A nanobody against a DUF3223 domain-containing protein from Micrococcales

Target sequence: MSITINDESFPSQKAARARAGEILHRHPLMEPITGPDLDFVLALFLQHPRAHQKAGTGLRHFVVGNSLHGPVLNFFVVRTDGTYDDFSIKQCVAAAACNTDTKELR

Starting nanobody, numbered sequentially like the target: QVQLQESGGGLVQPGGSLRLSCAASGRISRRYIMSWFRQAPGKEREFVAVAFGSGGRKFYADSVQGRFTVSRDDAKNTVYLQMNSLKPEDTAVYYCAIQDADDRGYLVQYWGQGTQVTVSA

Predicted complex (target, then binder):
Amino acid sequence: MSITINDESFPSQKAARARAGEILHRHPLMEPITGPDLDFVLALFLQHPRAHQKAGTGLRHFVVGNSLHGPVLNFFVVRTDGTYDDFSIKQCVAAAACNTDTKELR
Amino acid sequence: QVQLQESGGGLVQPGGSLRLSCAASGRISRRYIMSWFRQAPGKEREFVAVAFGSGGRKFYADSVQGRFTVSRDDAKNTVYLQMNSLKPEDTAVYYCAIQDADDRGYLVQYWGQGTQVTVSA
Repeated sequence: MSITINDESFPSQKAARARAGEILHRHPLMEPITGPDLDFVLALFLQHPRAHQKAGTGLRHFVVGNSLHGPVLNFFVVRTDGTYDDFSIKQCVAAAACNTDTKELR
Repeated sequence: QVQLQESGGGLVQPGGSLRLSCAASGRISRRYIMSWFRQAPGKEREFVAVAFGSGGRKFYADSVQGRFTVSRDDAKNTVYLQMNSLKPEDTAVYYCAIQDADDRGYLVQYWGQGTQVTVSA
């Protein structure tokens, strides 16, 4: 099964998670993600089942930070009002896998 | 600097259909986020629909689910809102908005001027 995120195709969820993991480990903590990496992270975020709720007041930028549950890195969406929330790479990838060539979500 | 122009609004009877368009001019990425909002007289602006970039998700407000469809034509930098089975409560000014990333990684939001949709017998 092919999974498409940001116009990139992945042969498995593991491959897609690894691609996200590369971005996760190359950015300074709590600094806005920019350039082609932002394109991927935004596309990944938008696959999340609760993306609308997590966007809150509106999207401002994305950062890499430490998970609430330990020294594990995670992506965070920062909202226009300055609040933020993390989002799970695994959930985003699983959602993308369930909707091959995903153009609509519920 | 992005400019947005909505079109396609008008007067329509209940049960009718309209197709709104929003054309973007200026430099935007291929992964912009396009949203539709509406504002009825005396009410706050409310979310209607969002179309994420190519291959992305679409979300709809519960009140329009199943009746409205958002779509994009990236070659023309244009997004559409197909509105079917229109009801009087859909009467509002409809606005499009685009979010696109700047050099600093911030998503900048641009708004159109709005197009009036009136649904009445």

Every structure here was computed, and every statement about binding is a prediction drawn from a modeled interface, with nothing measured.

The first mutant carried L107F in CDR3, and versus the starting design it was predicted to bind better. Leu107 had rested against the target's Leu59 and made a backbone-to-backbone hydrogen bond with its Arg60. Phe107 kept both and also reached Leu38, Leu42 and Phe62, so the larger ring probably filled this hydrophobic patch more completely. This mutant became the template, the best design so far and the basis for further mutations.

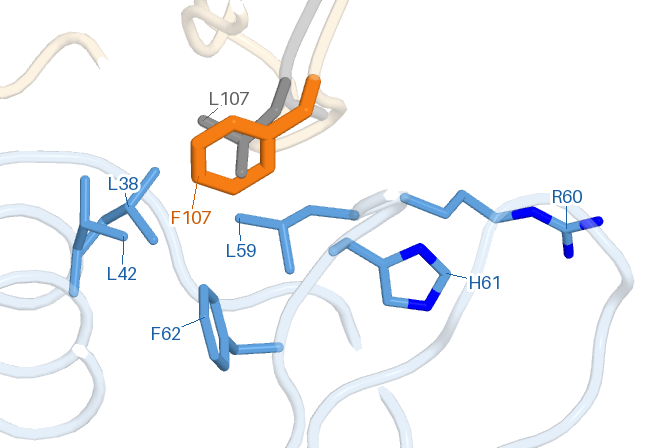
L107F, with the old side chain in gray, the new one in orange, and target residues Leu38, Leu42, Leu59, Arg60, His61 and Phe62 in blue. These views use one predicted model apiece and draw its polar contacts as dashes; some don't hold up in repeat predictions, and the text doesn't count them.

Next came K58V in CDR2, and here the mutation kept predicted binding about steady. Lys58 had leaned on the target's Leu105, whereas Val58 found no lasting partner, and the nanobody shifted on the target. The lysine's contact seemed dispensable, and the template stayed as it was.

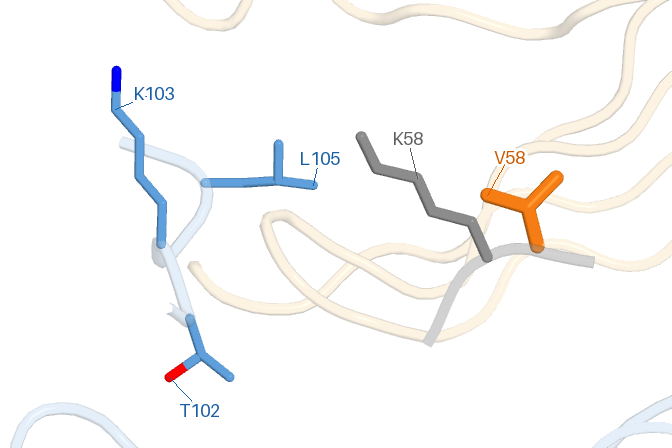
K58V beside target residues Thr102, Lys103 and Leu105.

With I33W included in CDR1, the nanobody was expected to underperform the template. Ile33 had only grazed the target's Leu42, Leu46 and Leu59. Trp33 pressed against Leu42 and Leu59, and the binder's Phe59 picked up the target's Pro49. These added contacts did not explain the loss, though the indole may have been too bulky for the space. Ile33 was kept.

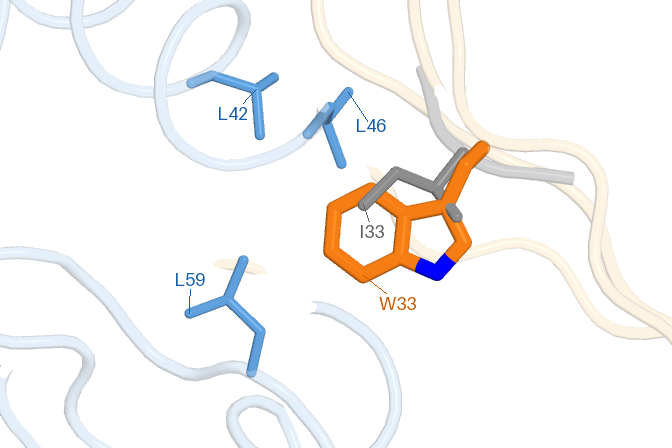
I33W with target residues Leu42, Leu46 and Leu59.

In comparison to the template, the mutant carrying F52Y and G53W in CDR2 showed a gain in predicted affinity. Phe52 had touched the target's Leu46 and Ala51, and Tyr52 held on to Leu46. Gly53 had made no stable contact, but Trp53 lay across the target's helical Leu42 and Ala43. Covering that nonpolar surface was a plausible source of the gain, although neither mutation was tested alone. Both entered the template.

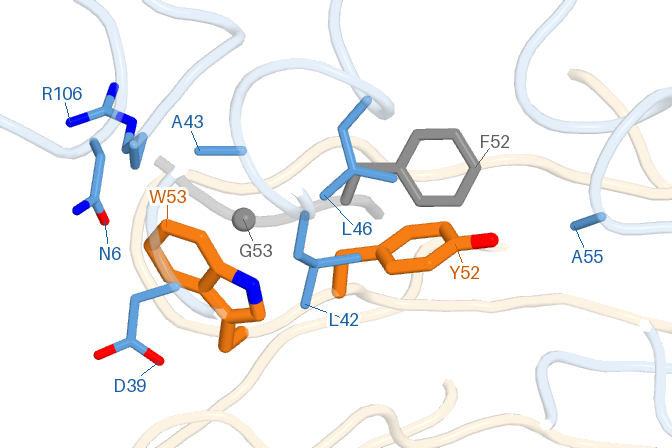
F52Y and G53W near target residues Asp39, Leu42, Ala43, Leu46 and Ala55.

Versus this new template, Y52L together with R104S in CDR3 was predicted to bind worse. Leu52 met the target's Leu46 as the tyrosine had, and Ser104, like Arg104, only brushed its Pro32 and Thr34. Elsewhere, the binder's Arg57 gained a hydrogen bond to the backbone of the target's Gln47, while Trp53 lost its hold on Leu42. The ring at 52 may have supported the neighboring tryptophan, but the pair left the blame uncertain. Neither was kept.

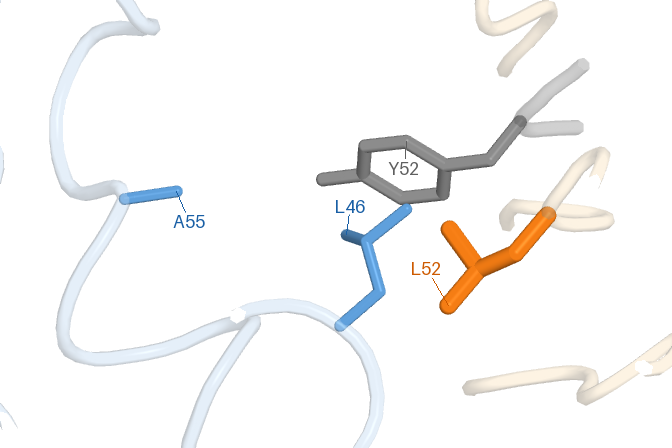
Y52L beside target residues Leu46 and Ala55.

Then came F59L in CDR2, which lowered modeled binding sharply. The binder's Phe59 had sat against the target's His52, while leucine lost that contact and merely skimmed the target's Arg106. A flat aromatic ring probably suited the histidine in a way that a shorter, branched side chain could not. Phe59 stayed.

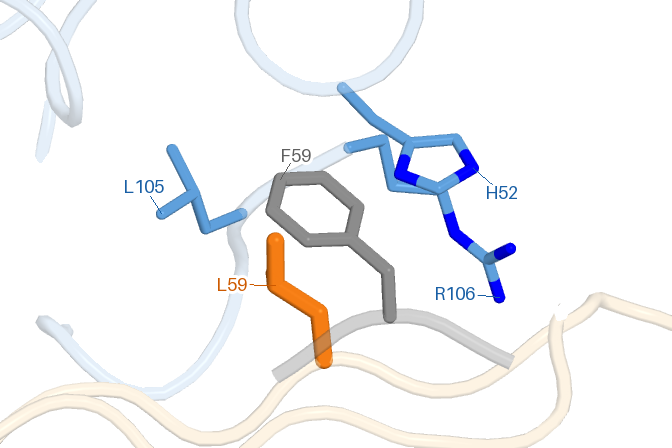
F59L with target residues His52, Leu105 and Arg106.

With R57S in CDR2, the nanobody was expected to track the template closely. Arg57 had donated hydrogen bonds to the target's backbone at Leu46 and His48 and had lain against its Leu105. Ser57 hardly reached Leu46, and the binding pose moved. Exposed hydrogen bonds compete with water, which may be why losing these cost so little. The template was unchanged.

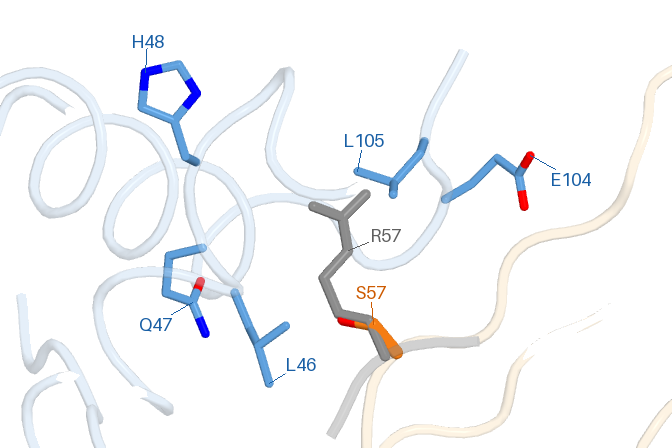
R57S near target residues Leu46, Gln47, His48 and Leu105.

In comparison to the template, the mutant carrying S54V in CDR2 and the reversion F107L showed essentially no change in predicted affinity. Ser54 had lacked a steady partner, and Val54 settled onto the target's Leu42, Ala43 and Leu46. Leu107 still touched the target's Arg60 but gave up the backbone hydrogen bond and the hydrophobic patch. As the pose shifted, the binder's Trp53 reached Asp39, and its Tyr106 moved from Pro32 and His61 to Leu42 and Leu59 of the target. New packing may have offset what was lost, but neither mutation was adopted.

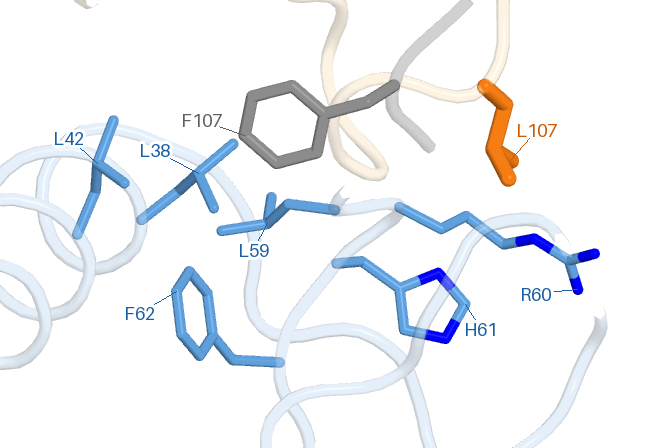
F107L among target residues Leu38, Leu42, Leu59, Arg60, His61 and Phe62.

Versus the template, G105R in CDR3 was predicted to bind far worse. Gly105 had lain lightly against the target's Pro32, Ile33, Thr34, Leu38, Arg60 and His61. Arg105 packed against only Pro32 and Thr34. The glycine apparently occupied a close-fitting spot with little room for a side chain, and it was retained.

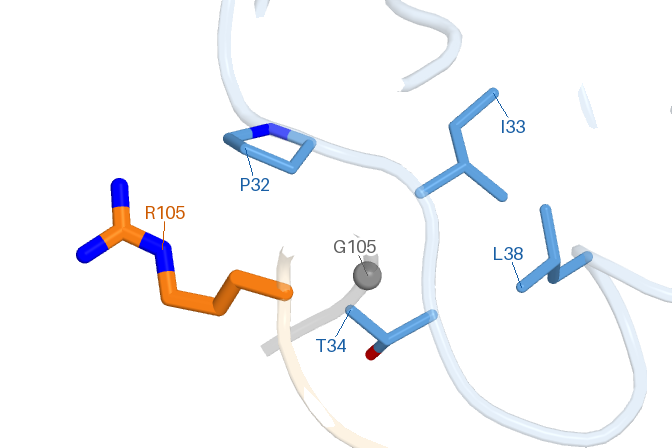
G105R with target residues Pro32, Ile33, Thr34 and Leu38.

At the same position, G105S lowered predicted binding steeply as well. The model could not place this mutant reliably, so there were no new contacts to read. Since even serine was poorly tolerated, the loop probably needed either glycine's small size or its unusual backbone freedom. Gly105 again remained.

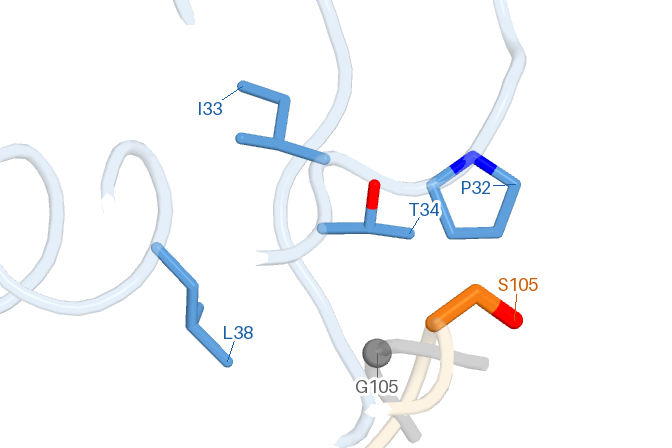
G105S with target residues Pro32, Ile33, Thr34 and Leu38.

With A101I in CDR3, the nanobody was expected to outbind the template. Ala101 had scarcely reached the target's Leu38, and the longer isoleucine packed against it, presumably closing a nonpolar gap. The binder's Tyr52 also gained contact with the target's Leu42, while Phe107 lost its packing against that leucine and Arg31 its packing against the target's Asp39. Ile101 joined the template.

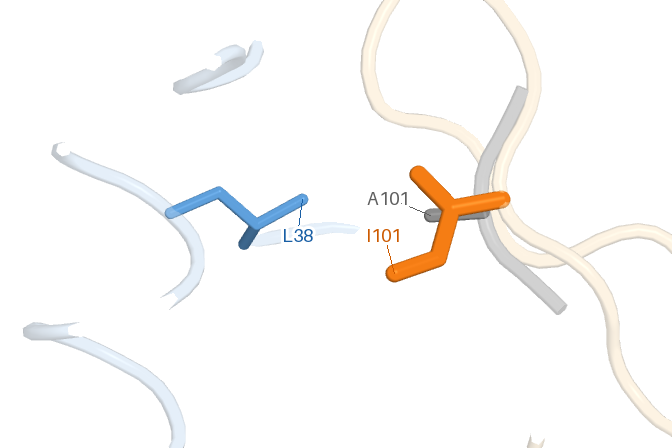
A101I beside target residue Leu38.

In comparison to that template, the binder carrying Y106D in CDR3 showed a loss of predicted affinity. Tyr106 had spread over the target's Pro32, Arg60 and His61, whereas Asp106 offered only a hydrogen bond to His61. That bond apparently could not replace the broad face of a ring, and the tyrosine stayed.

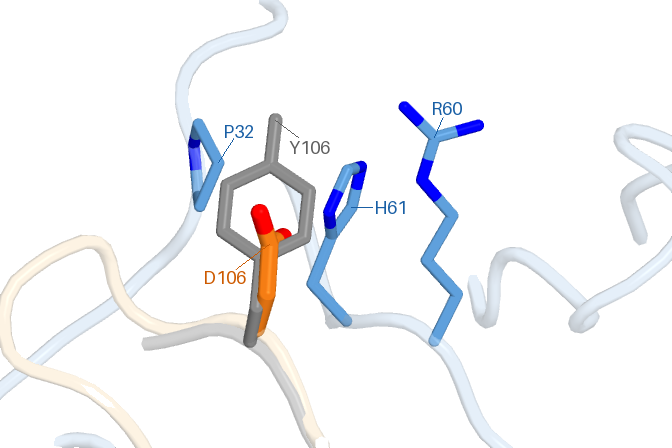
Y106D with target residues Pro32, Arg60 and His61.

Versus the template, K58T combined with Y106D was predicted to bind much worse. Asp106 again traded the tyrosine's packing for a hydrogen bond to the target's His61. Lys58 had no stable contact in this template, and Thr58 just grazed the target's Leu105. The drop exceeded that of Y106D alone, for reasons the contacts did not reveal. Both were discarded.

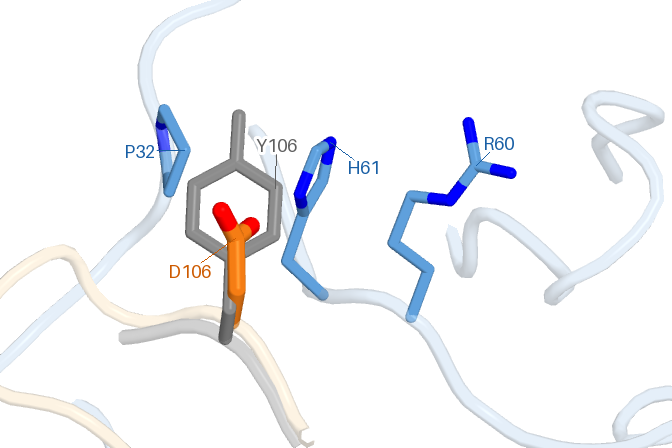
Y106D, from the mutant that also carried K58T, with target residues Pro32, Arg60 and His61.

Y52L was then tried by itself, and here it lowered computed binding greatly. Leucine touched the target's Leu42 and Leu46 just as tyrosine had. The binder's Arg57 lost its packing on Leu46, Phe107 regained Leu42, and Gln109 formed a hydrogen bond to the backbone of the target's Thr57. These small exchanges hardly accounted for such a loss, but both mutants with Leu52 had fared poorly, suggesting that the ring's shape mattered. Tyr52 was kept.

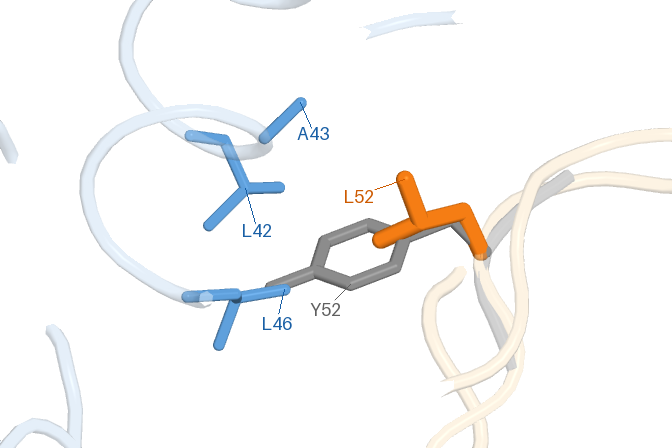
Y52L near target residues Leu42, Ala43 and Leu46, with the old binder laid onto the new pose.

With S29P in CDR1 and F59L included, the nanobody was expected to fall far below the template. Neither serine nor proline at 29 engaged the target steadily. Leu59 again lost the phenylalanine's contact with the target's His52, this time landing on Leu46. The pose shifted, bringing the binder's Ile33, Phe37 and Arg57 against the target's Leu42, Thr57 and Gln47, respectively. F59L had been very costly in an earlier template, so it could have sufficed to explain this result. The template stood.

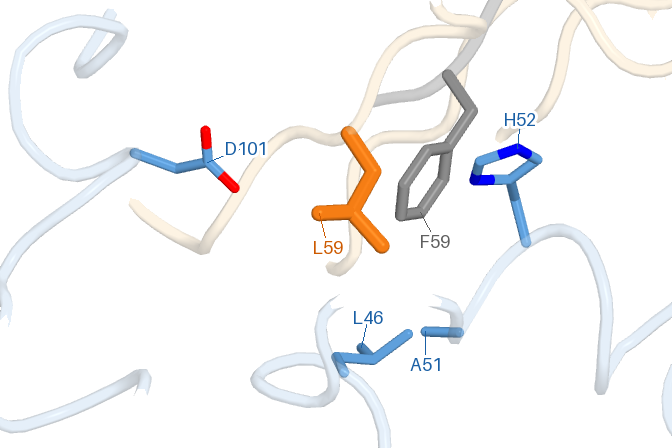
F59L with target residues Leu46, Ala51, His52 and Asp101.

In comparison to the template, the binder carrying S29P and Y106D showed a large loss of predicted affinity. Position 29 still had no regular partner, and Asp106 once more kept only a hydrogen bond to the target's His61. This was worse than Y106D alone, perhaps because proline constrained CDR1, though the contacts gave no evidence of that. Neither mutation was retained.

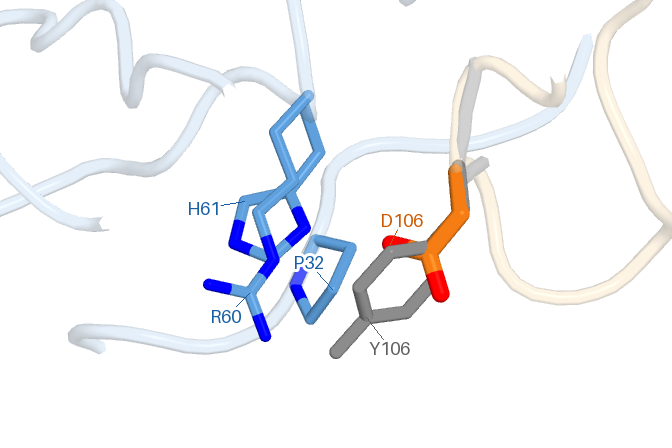
Y106D, from the mutant that also carried S29P, with target residues Pro32, Arg60 and His61.

The best design overall therefore carried F52Y, G53W, A101I and L107F. It was predicted to bind far better than the start, with moderate confidence in its modeled interface.

Final sequence: QVQLQESGGGLVQPGGSLRLSCAASGRISRRYIMSWFRQAPGKEREFVAVAYWSGGRKFYADSVQGRFTVSRDDAKNTVYLQMNSLKPEDTAVYYCAIQDIDDRGYFVQYWGQGTQVTVSA

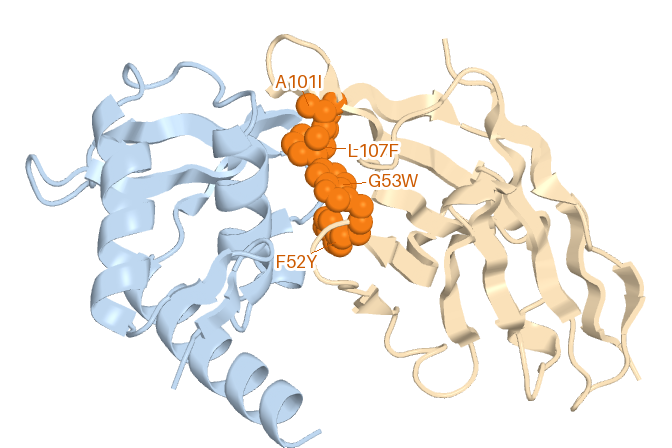
The final complex, with the target in pale blue, the nanobody in pale orange, and side chains that differ from the start as orange spheres.

What the predictions favored on this target was well-fitted hydrophobic and aromatic packing. In CDR3, that meant Ile101 against the target's Leu38, Tyr106 across its Pro32, Arg60 and His61, and Phe107 against its Leu38, Leu59 and Phe62, with a backbone hydrogen bond to Arg60. In CDR2, it meant Tyr52 and Trp53, which arrived together, on the helix bearing the target's Leu42 and Leu46, and Phe59 against its His52. The binder's Arg31 formed a salt bridge with the target's Asp39, but its worth went untested, and positions 57 and 58 each tolerated a smaller residue. The predictions argued against replacing Gly105, putting tryptophan at 33, or exchanging the rings at 52 and 59 for leucine or the ring at 106 for aspartate.